# Varying a minibinder against a thioredoxin-like fold protein

A tryptophan sits beside a proline, between two cysteines, on the surface of our target, a thioredoxin-like fold domain-containing protein. Nearby loops carry a phenylalanine and several acidic side chains. Facing this site is a helical minibinder of 64 residues. All structures and binding outcomes here are computed, and none has been measured in an experiment.

Target sequence: MGIPPAKNLFQVKQRAKAILVLMHLEDCPWCHFVINEVFDPMIELKEYTDKLVIRQIEIDSSLALYDFDGSQIDGDVFAHRYNVDFYPTVLLFDARGQLLEKIIGVASEETYWTDLDKLLNKQGIL

Starting binder: SMTPKEIAQEVYELLKRLSIREFLEAMQEMIRLYIYFRRVEGLGPGAANDKVYATMLPKVRAAQ

Predicted structure:
Amino acid sequence: MGIPPAKNLFQVKQRAKAILVLMHLEDCPWCHFVINEVFDPMIELKEYTDKLVIRQIEIDSSLALYDFDGSQIDGDVFAHRYNVDFYPTVLLFDARGQLLEKIIGVASEETYWTDLDKLLNKQGIL
Amino acid sequence: SMTPKEIAQEVYELLKRLSIREFLEAMQEMIRLYIYFRRVEGLGPGAANDKVYATMLPKVRAAQ
């Protein structure tokens, strides 16, 4: 998986771009789907990476991260702050760290990328 | 015996065979189970997730 971890969201918002955070677990087949078929390809495309910072949090790891407010937490605390109880979940933030969209699970593998594009366009990111 | 990864993969494949309504109902049940294992049993995220899939396996097999 080539998606960078969300180790420091406080610093990420200094890039003045929208921020997409993929939240995932190890034993999660839909997580593997979105990683392999959507986000790993997407991070290779300048049309997305010029406009969007893409990061991931593996919730079942104990790795520390800095939240947007600078507090040091882990992925489980981050999930609690945003009421994330299903994986994968994608959180889309504006450049100031405000939550814009929360995409819970995978409603359709066939349309997932298209549906994500629609949300990004709706938010004026693409 | 099946590993957690193998269990999750079978549940994934069987859920994809269900109708849209059955799929949404199963997703709601998985969320309920995850919250229960996290909050009531106090399991960590990985263990709770593994237990959700293990609990779902007989249910989705029976729904075929």

Every substitution is in the binder. Each mutant is built on the best design so far and compared with it.

Predicted affinity following p.Tyr34Asp turns out far lower. Tyr34, on the binder's second helix, rests against target Asp85 and Tyr87, and the mutant has no reliable modelled position on the target. A likely cause is the new negative charge beside Asp85.

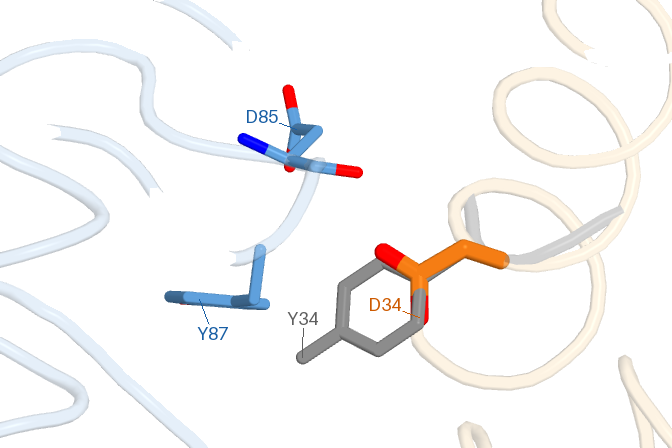
Binder p.Tyr34Asp overlaid on the earlier pose, with the old side chain gray, the new one orange, and target Asp85 and Tyr87 blue. In every panel, a dashed line is a polar contact in that particular model; the text counts only contacts that most of the models share.

Against the best design so far, p.Tyr53Asp is predicted to be much weaker. This tyrosine in the third helix covers target Pro29, and no convincing complex emerges with aspartate. A short, charged side chain is probably a poor partner for proline's nonpolar ring.

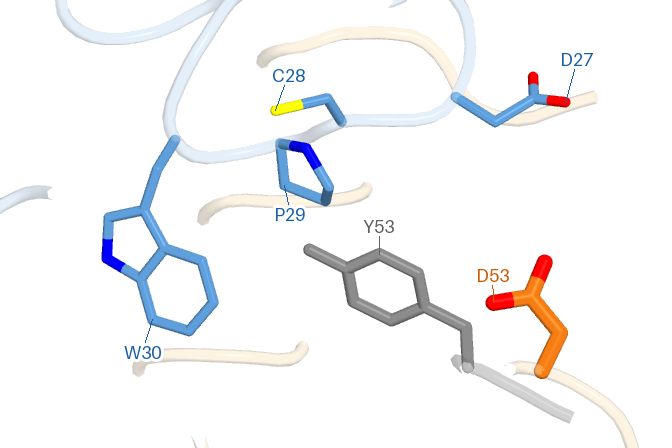
Binder p.Tyr53Asp overlaid on the earlier pose, near target Asp27, Pro29 and Trp30.

Checked in silico, p.Ala8Leu with p.Tyr53Lys looks like a major downgrade. Binder Ala8, in the first helix, and Tyr53 both touch target Pro29, and the mutant's placement is uncertain. Crowding by leucine, loss of the aromatic ring, or both could be responsible.

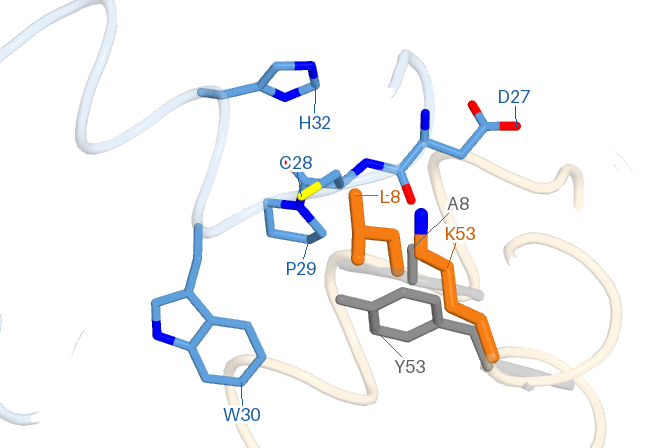
Binder p.Ala8Leu and p.Tyr53Lys overlaid on the earlier pose, around target Pro29, Trp30 and His32.

With p.Ile7Val and p.Asn49Gln, modelled affinity falls. Binder position 7 has no lasting target contact either way. Asn49, in the third helix, touches target Leu25 and hydrogen bonds to the backbone of Asp27. The longer glutamine keeps Leu25, adds Cys28 and bonds to the Glu26 backbone instead. Binder Met30 gains target Phe86, but binder Pro45 and Asp50 lose contact with target Asp76 and Asp27, respectively. The extra length may shift the helix, though neither substitution is isolated.

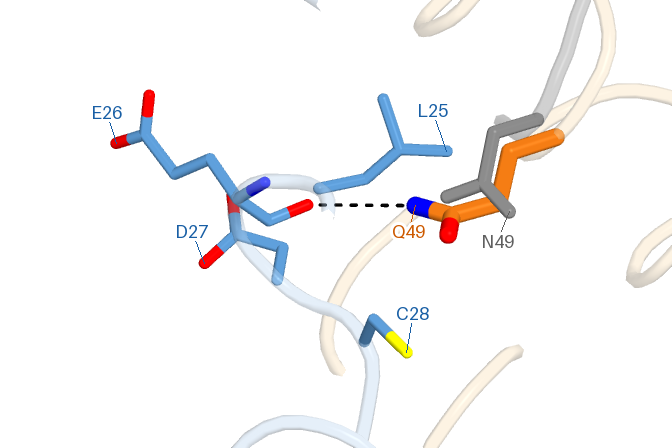
Binder p.Asn49Gln beside target Leu25, Glu26, Asp27 and Cys28.

The p.Phe23Asp mutant is dropped, with far worse predicted binding. Phe23, in the binder's second helix, lies against target Trp30, and the mutant cannot be placed with confidence. Presumably a carboxylate, which is costly to take out of water, cannot replace that aromatic contact.

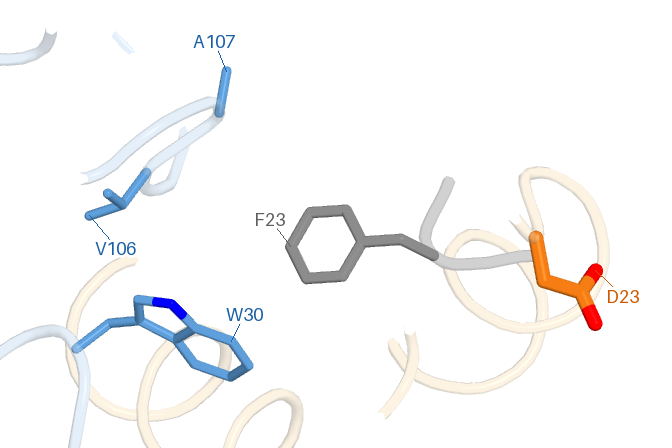
Binder p.Phe23Asp overlaid on the earlier pose, near target Trp30, Val106 and Ala107.

If p.Asn49Glu is tested, it is expected to come out far behind the best design so far. No dependable complex is modelled. Unlike asparagine, glutamate has no side-chain amide to donate a hydrogen bond to the target backbone, and its charge may also repel target Glu26 and Asp27.

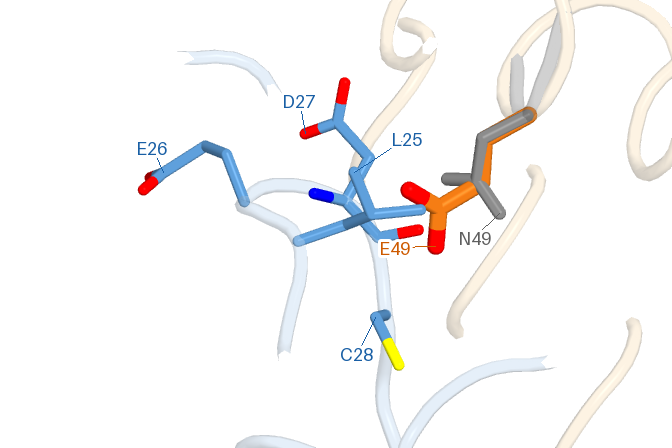
Binder p.Asn49Glu overlaid on the earlier pose, beside target Leu25 through Cys28.

Computed affinity following p.Ala8Thr and p.Tyr12Trp turns out much lower. Binder Tyr12, a turn along from Ala8, lies across target Pro29, Trp30 and Glu109 and hydrogen bonds to the glutamate. Both substitutions add bulk near Pro29, but the mutant's pose is too doubtful to show what goes astray.

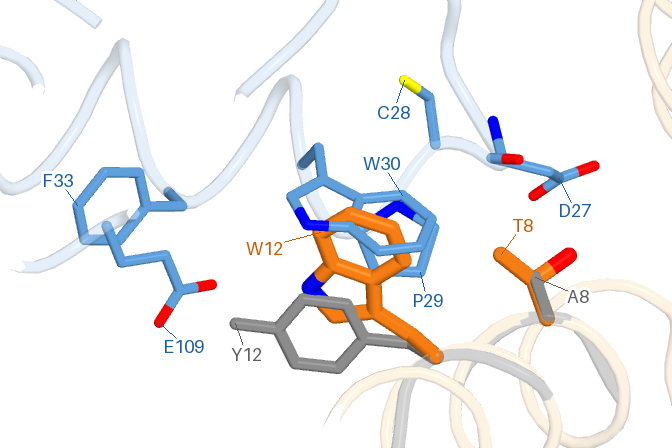
Binder p.Ala8Thr and p.Tyr12Trp overlaid on the earlier pose, near target Pro29, Trp30, Phe33 and Glu109.

Compared with the best design so far, still the starting sequence, p.Leu15Met is predicted to be stronger and is carried forward. Both side chains reach target Trp30 from the first helix. With methionine, binder Met27 and Tyr53 also meet Trp30, binder Met30 meets target Phe86, and binder Asp50 stops pressing on target Asp27. The flexible, unbranched chain may let its neighbors settle more closely around the tryptophan.

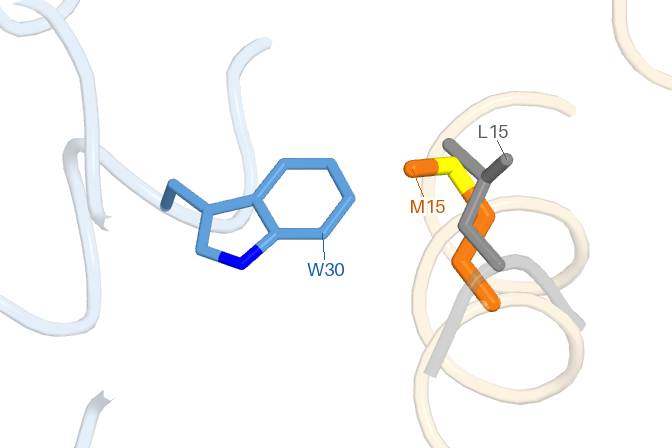
Binder p.Leu15Met against target Trp30.

In silico, p.Tyr53Met looks like a large downgrade. The tyrosine now spans target Pro29 and Trp30, whereas methionine keeps only Trp30, and binder Phe23 loses its own contact with that residue. Being hydrophobic seems insufficient here, and the broad ring is probably what counts.

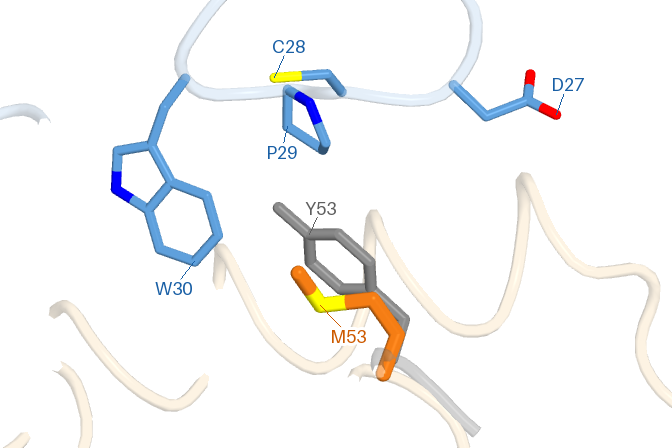
Binder p.Tyr53Met near target Pro29 and Trp30.

With p.Tyr34Arg, predicted affinity falls steeply. Arginine keeps the contacts with target Asp85 and Tyr87 and adds a hydrogen bond to the Asp85 backbone. Elsewhere, binder Pro45 gains target Asp60 while binder Met27 loses target Trp30. These changes hardly explain so large a loss, but since aspartate also fares badly, this position may dislike either charge.

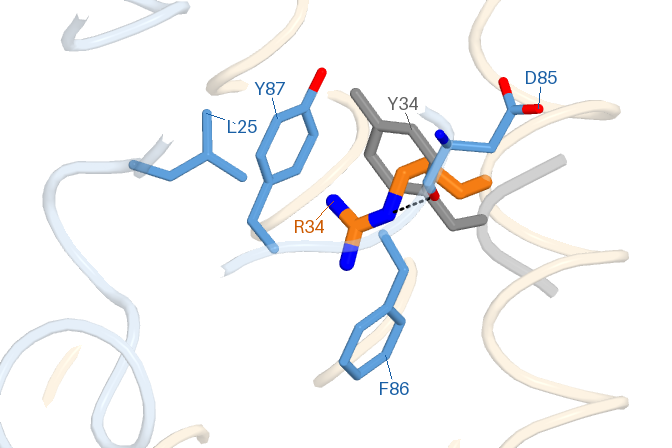
Binder p.Tyr34Arg among target Leu25, Asp85, Phe86 and Tyr87.

The p.Tyr12Trp mutant is discarded, as its modelled binding is far worse. Even with binder Ala8 intact, no trustworthy pose appears. The larger ring probably cannot reproduce tyrosine's fit against target Pro29 and Trp30 or its hydrogen bond to Glu109.

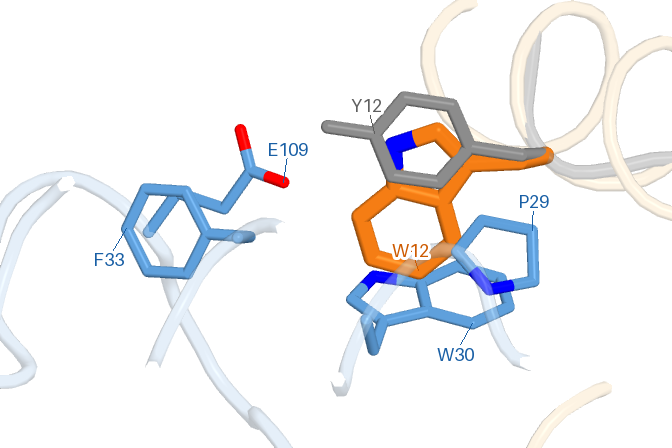
Binder p.Tyr12Trp overlaid on the earlier pose, near target Pro29, Trp30, Phe33 and Glu109.

If tested, p.Ala8His with p.Ile31Thr is expected to trail the best design so far by a wide margin. Histidine keeps target Pro29 and adds hydrogen bonds to Asp27, while threonine, in the second helix, still touches target Phe86. However, binder Tyr12 no longer packs against target Glu109, nor binder Pro45 against target Asp76. Histidine's bulk or threonine's polarity may outweigh the new bonds.

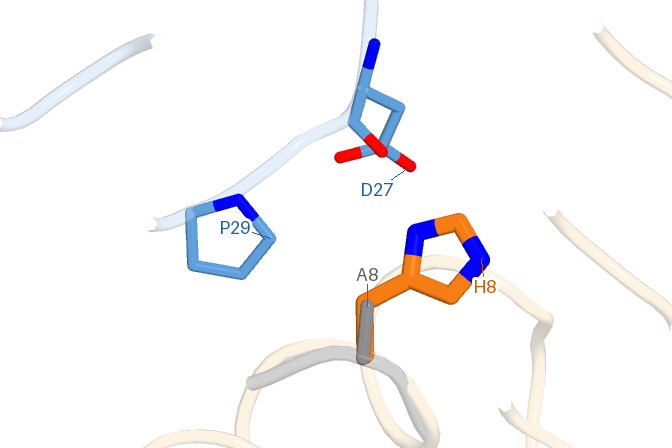
Binder p.Ala8His beside target Asp27 and Pro29.

Predicted affinity after p.Tyr12Met turns out far lower. Methionine still reaches target Pro29 and Trp30 but gives up Glu109, including the hydrogen bond, and binder Tyr53 slips off Trp30. Together with the tryptophan result, this suggests that the site suits tyrosine's particular shape and hydroxyl.

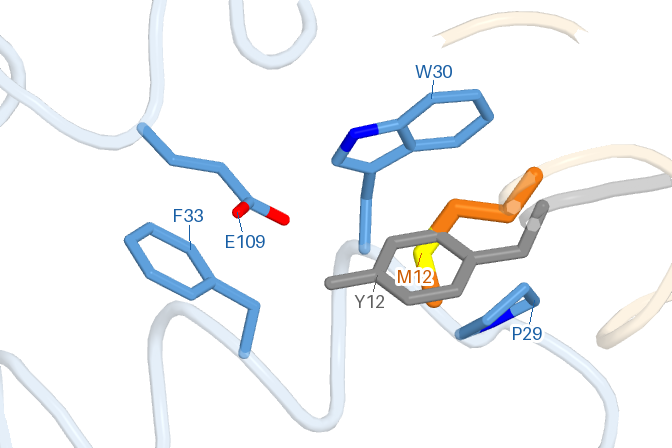
Binder p.Tyr12Met near target Pro29, Trp30 and Glu109.

Set against the best design so far, p.Ile31Leu is computed to be weaker. Leucine retains target Phe86 and adds Asp85, so the contacts do not explain the decline. Isoleucine's branching may simply fit better.

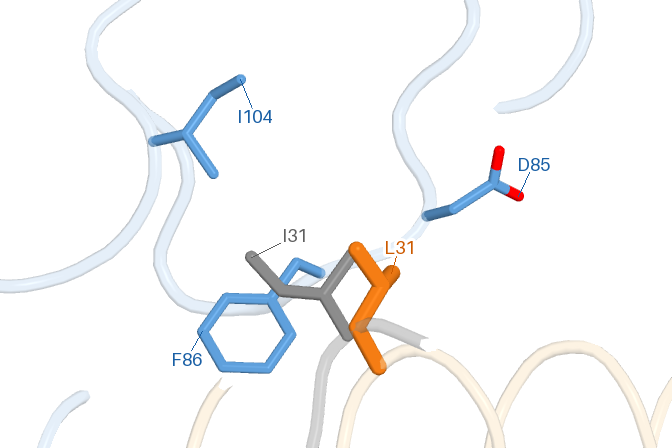
Binder p.Ile31Leu among target Asp85, Phe86 and Ile104.

Checked computationally, p.Met27Phe looks like a wash, and methionine stays. This residue in the second helix keeps target Phe86 while exchanging Trp30 for Gly105, apparently an even trade.

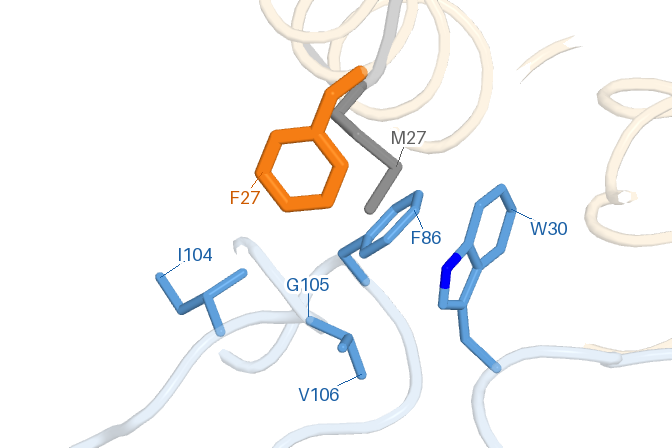
Binder p.Met27Phe near target Trp30, Phe86 and Gly105.

With p.Phe23Tyr and p.Gly46Lys, predicted affinity rises, and both are kept. Tyrosine preserves the ring contact with target Trp30, reaches Ala107, and hydrogen bonds to both Trp30 and the Val106 backbone. In the third helix, a glycine that only grazes target Asp60 becomes a lysine forming a salt bridge with Asp27. Binder Ile31 also gains target Ile104, and binder Tyr34 gains target Phe86. Both substitutions supply plausible polar partners, so neither can take sole credit.

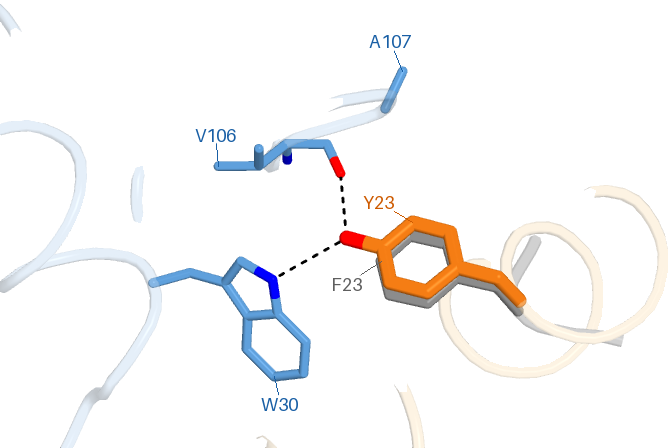
Binder p.Phe23Tyr beside target Trp30, Val106 and Ala107.

The p.Tyr34Ala mutant is a keeper, predicted to bind better. Tyrosine touches target Asp85, Phe86 and Tyr87, while alanine touches only Phe86, and binder Arg38 now settles against Asp85. A small, neutral side chain that favors helices may make room without the charge that aspartate or arginine brings to position 34.

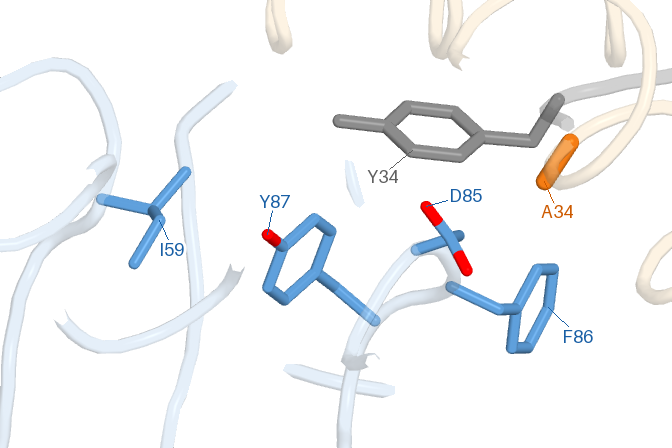
Binder p.Tyr34Ala near target Ile59, Asp85, Phe86 and Tyr87.

If p.Leu24Phe and p.Ile35Tyr are tested together, they are expected to come out level with the best design so far, and neither is adopted. Both lie in the second helix. Phenylalanine loses leucine's steady contact with target Ala107, and tyrosine only brushes target Asp85, where isoleucine rests against it. Those contacts may contribute little.

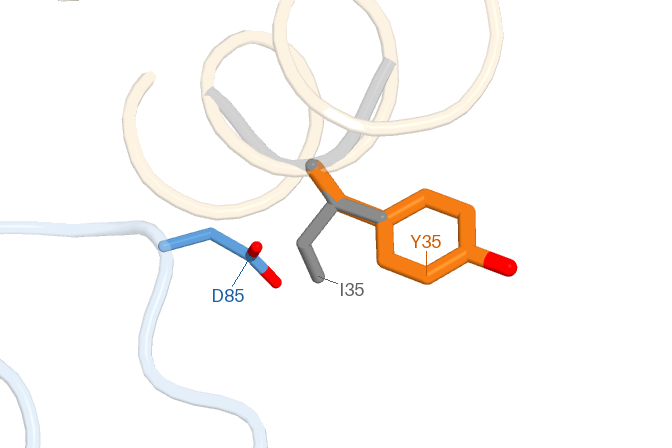
Binder p.Ile35Tyr beside target Asp85.

The best design overall carries p.Leu15Met, p.Phe23Tyr, p.Tyr34Ala and p.Gly46Lys. It is predicted to bind far better than the start, with a confidently modelled interface.

Final binder: SMTPKEIAQEVYELMKRLSIREYLEAMQEMIRLAIYFRRVEGLGPKAANDKVYATMLPKVRAAQ

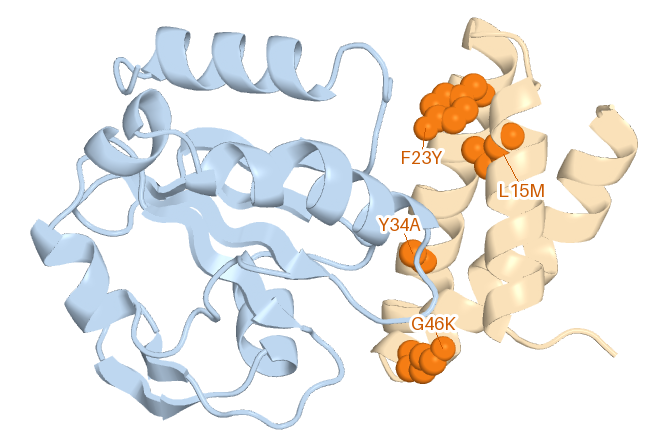
The final complex, with the target pale blue, the binder pale orange, and side chains that differ from the start as orange spheres.

The predictions favor a binder that surrounds target Pro29 and Trp30 with well-fitted aromatic and nonpolar side chains. That means tyrosines at binder positions 12 and 53, methionine at 15, and an aromatic ring at 23, where tyrosine adds hydrogen bonds. Alanine remains the choice at 8, although larger residues appear there only in double mutants. Against target Phe86, they favor methionine or phenylalanine at binder position 27, isoleucine at 31 and a small, neutral alanine at 34.

Around that core, the favored design uses binder Asn49 to hydrogen bond to the target backbone, and pairs binder Lys16, Arg38, Arg39 and Lys46 with target Glu109, Asp76, Asp85 and Asp27, respectively. The predictions argue against acidic residues at binder positions 23, 49 and 53, either charge at 34, and replacing the tyrosine at 12 or 53, even with a hydrophobic residue that keeps some of its contacts.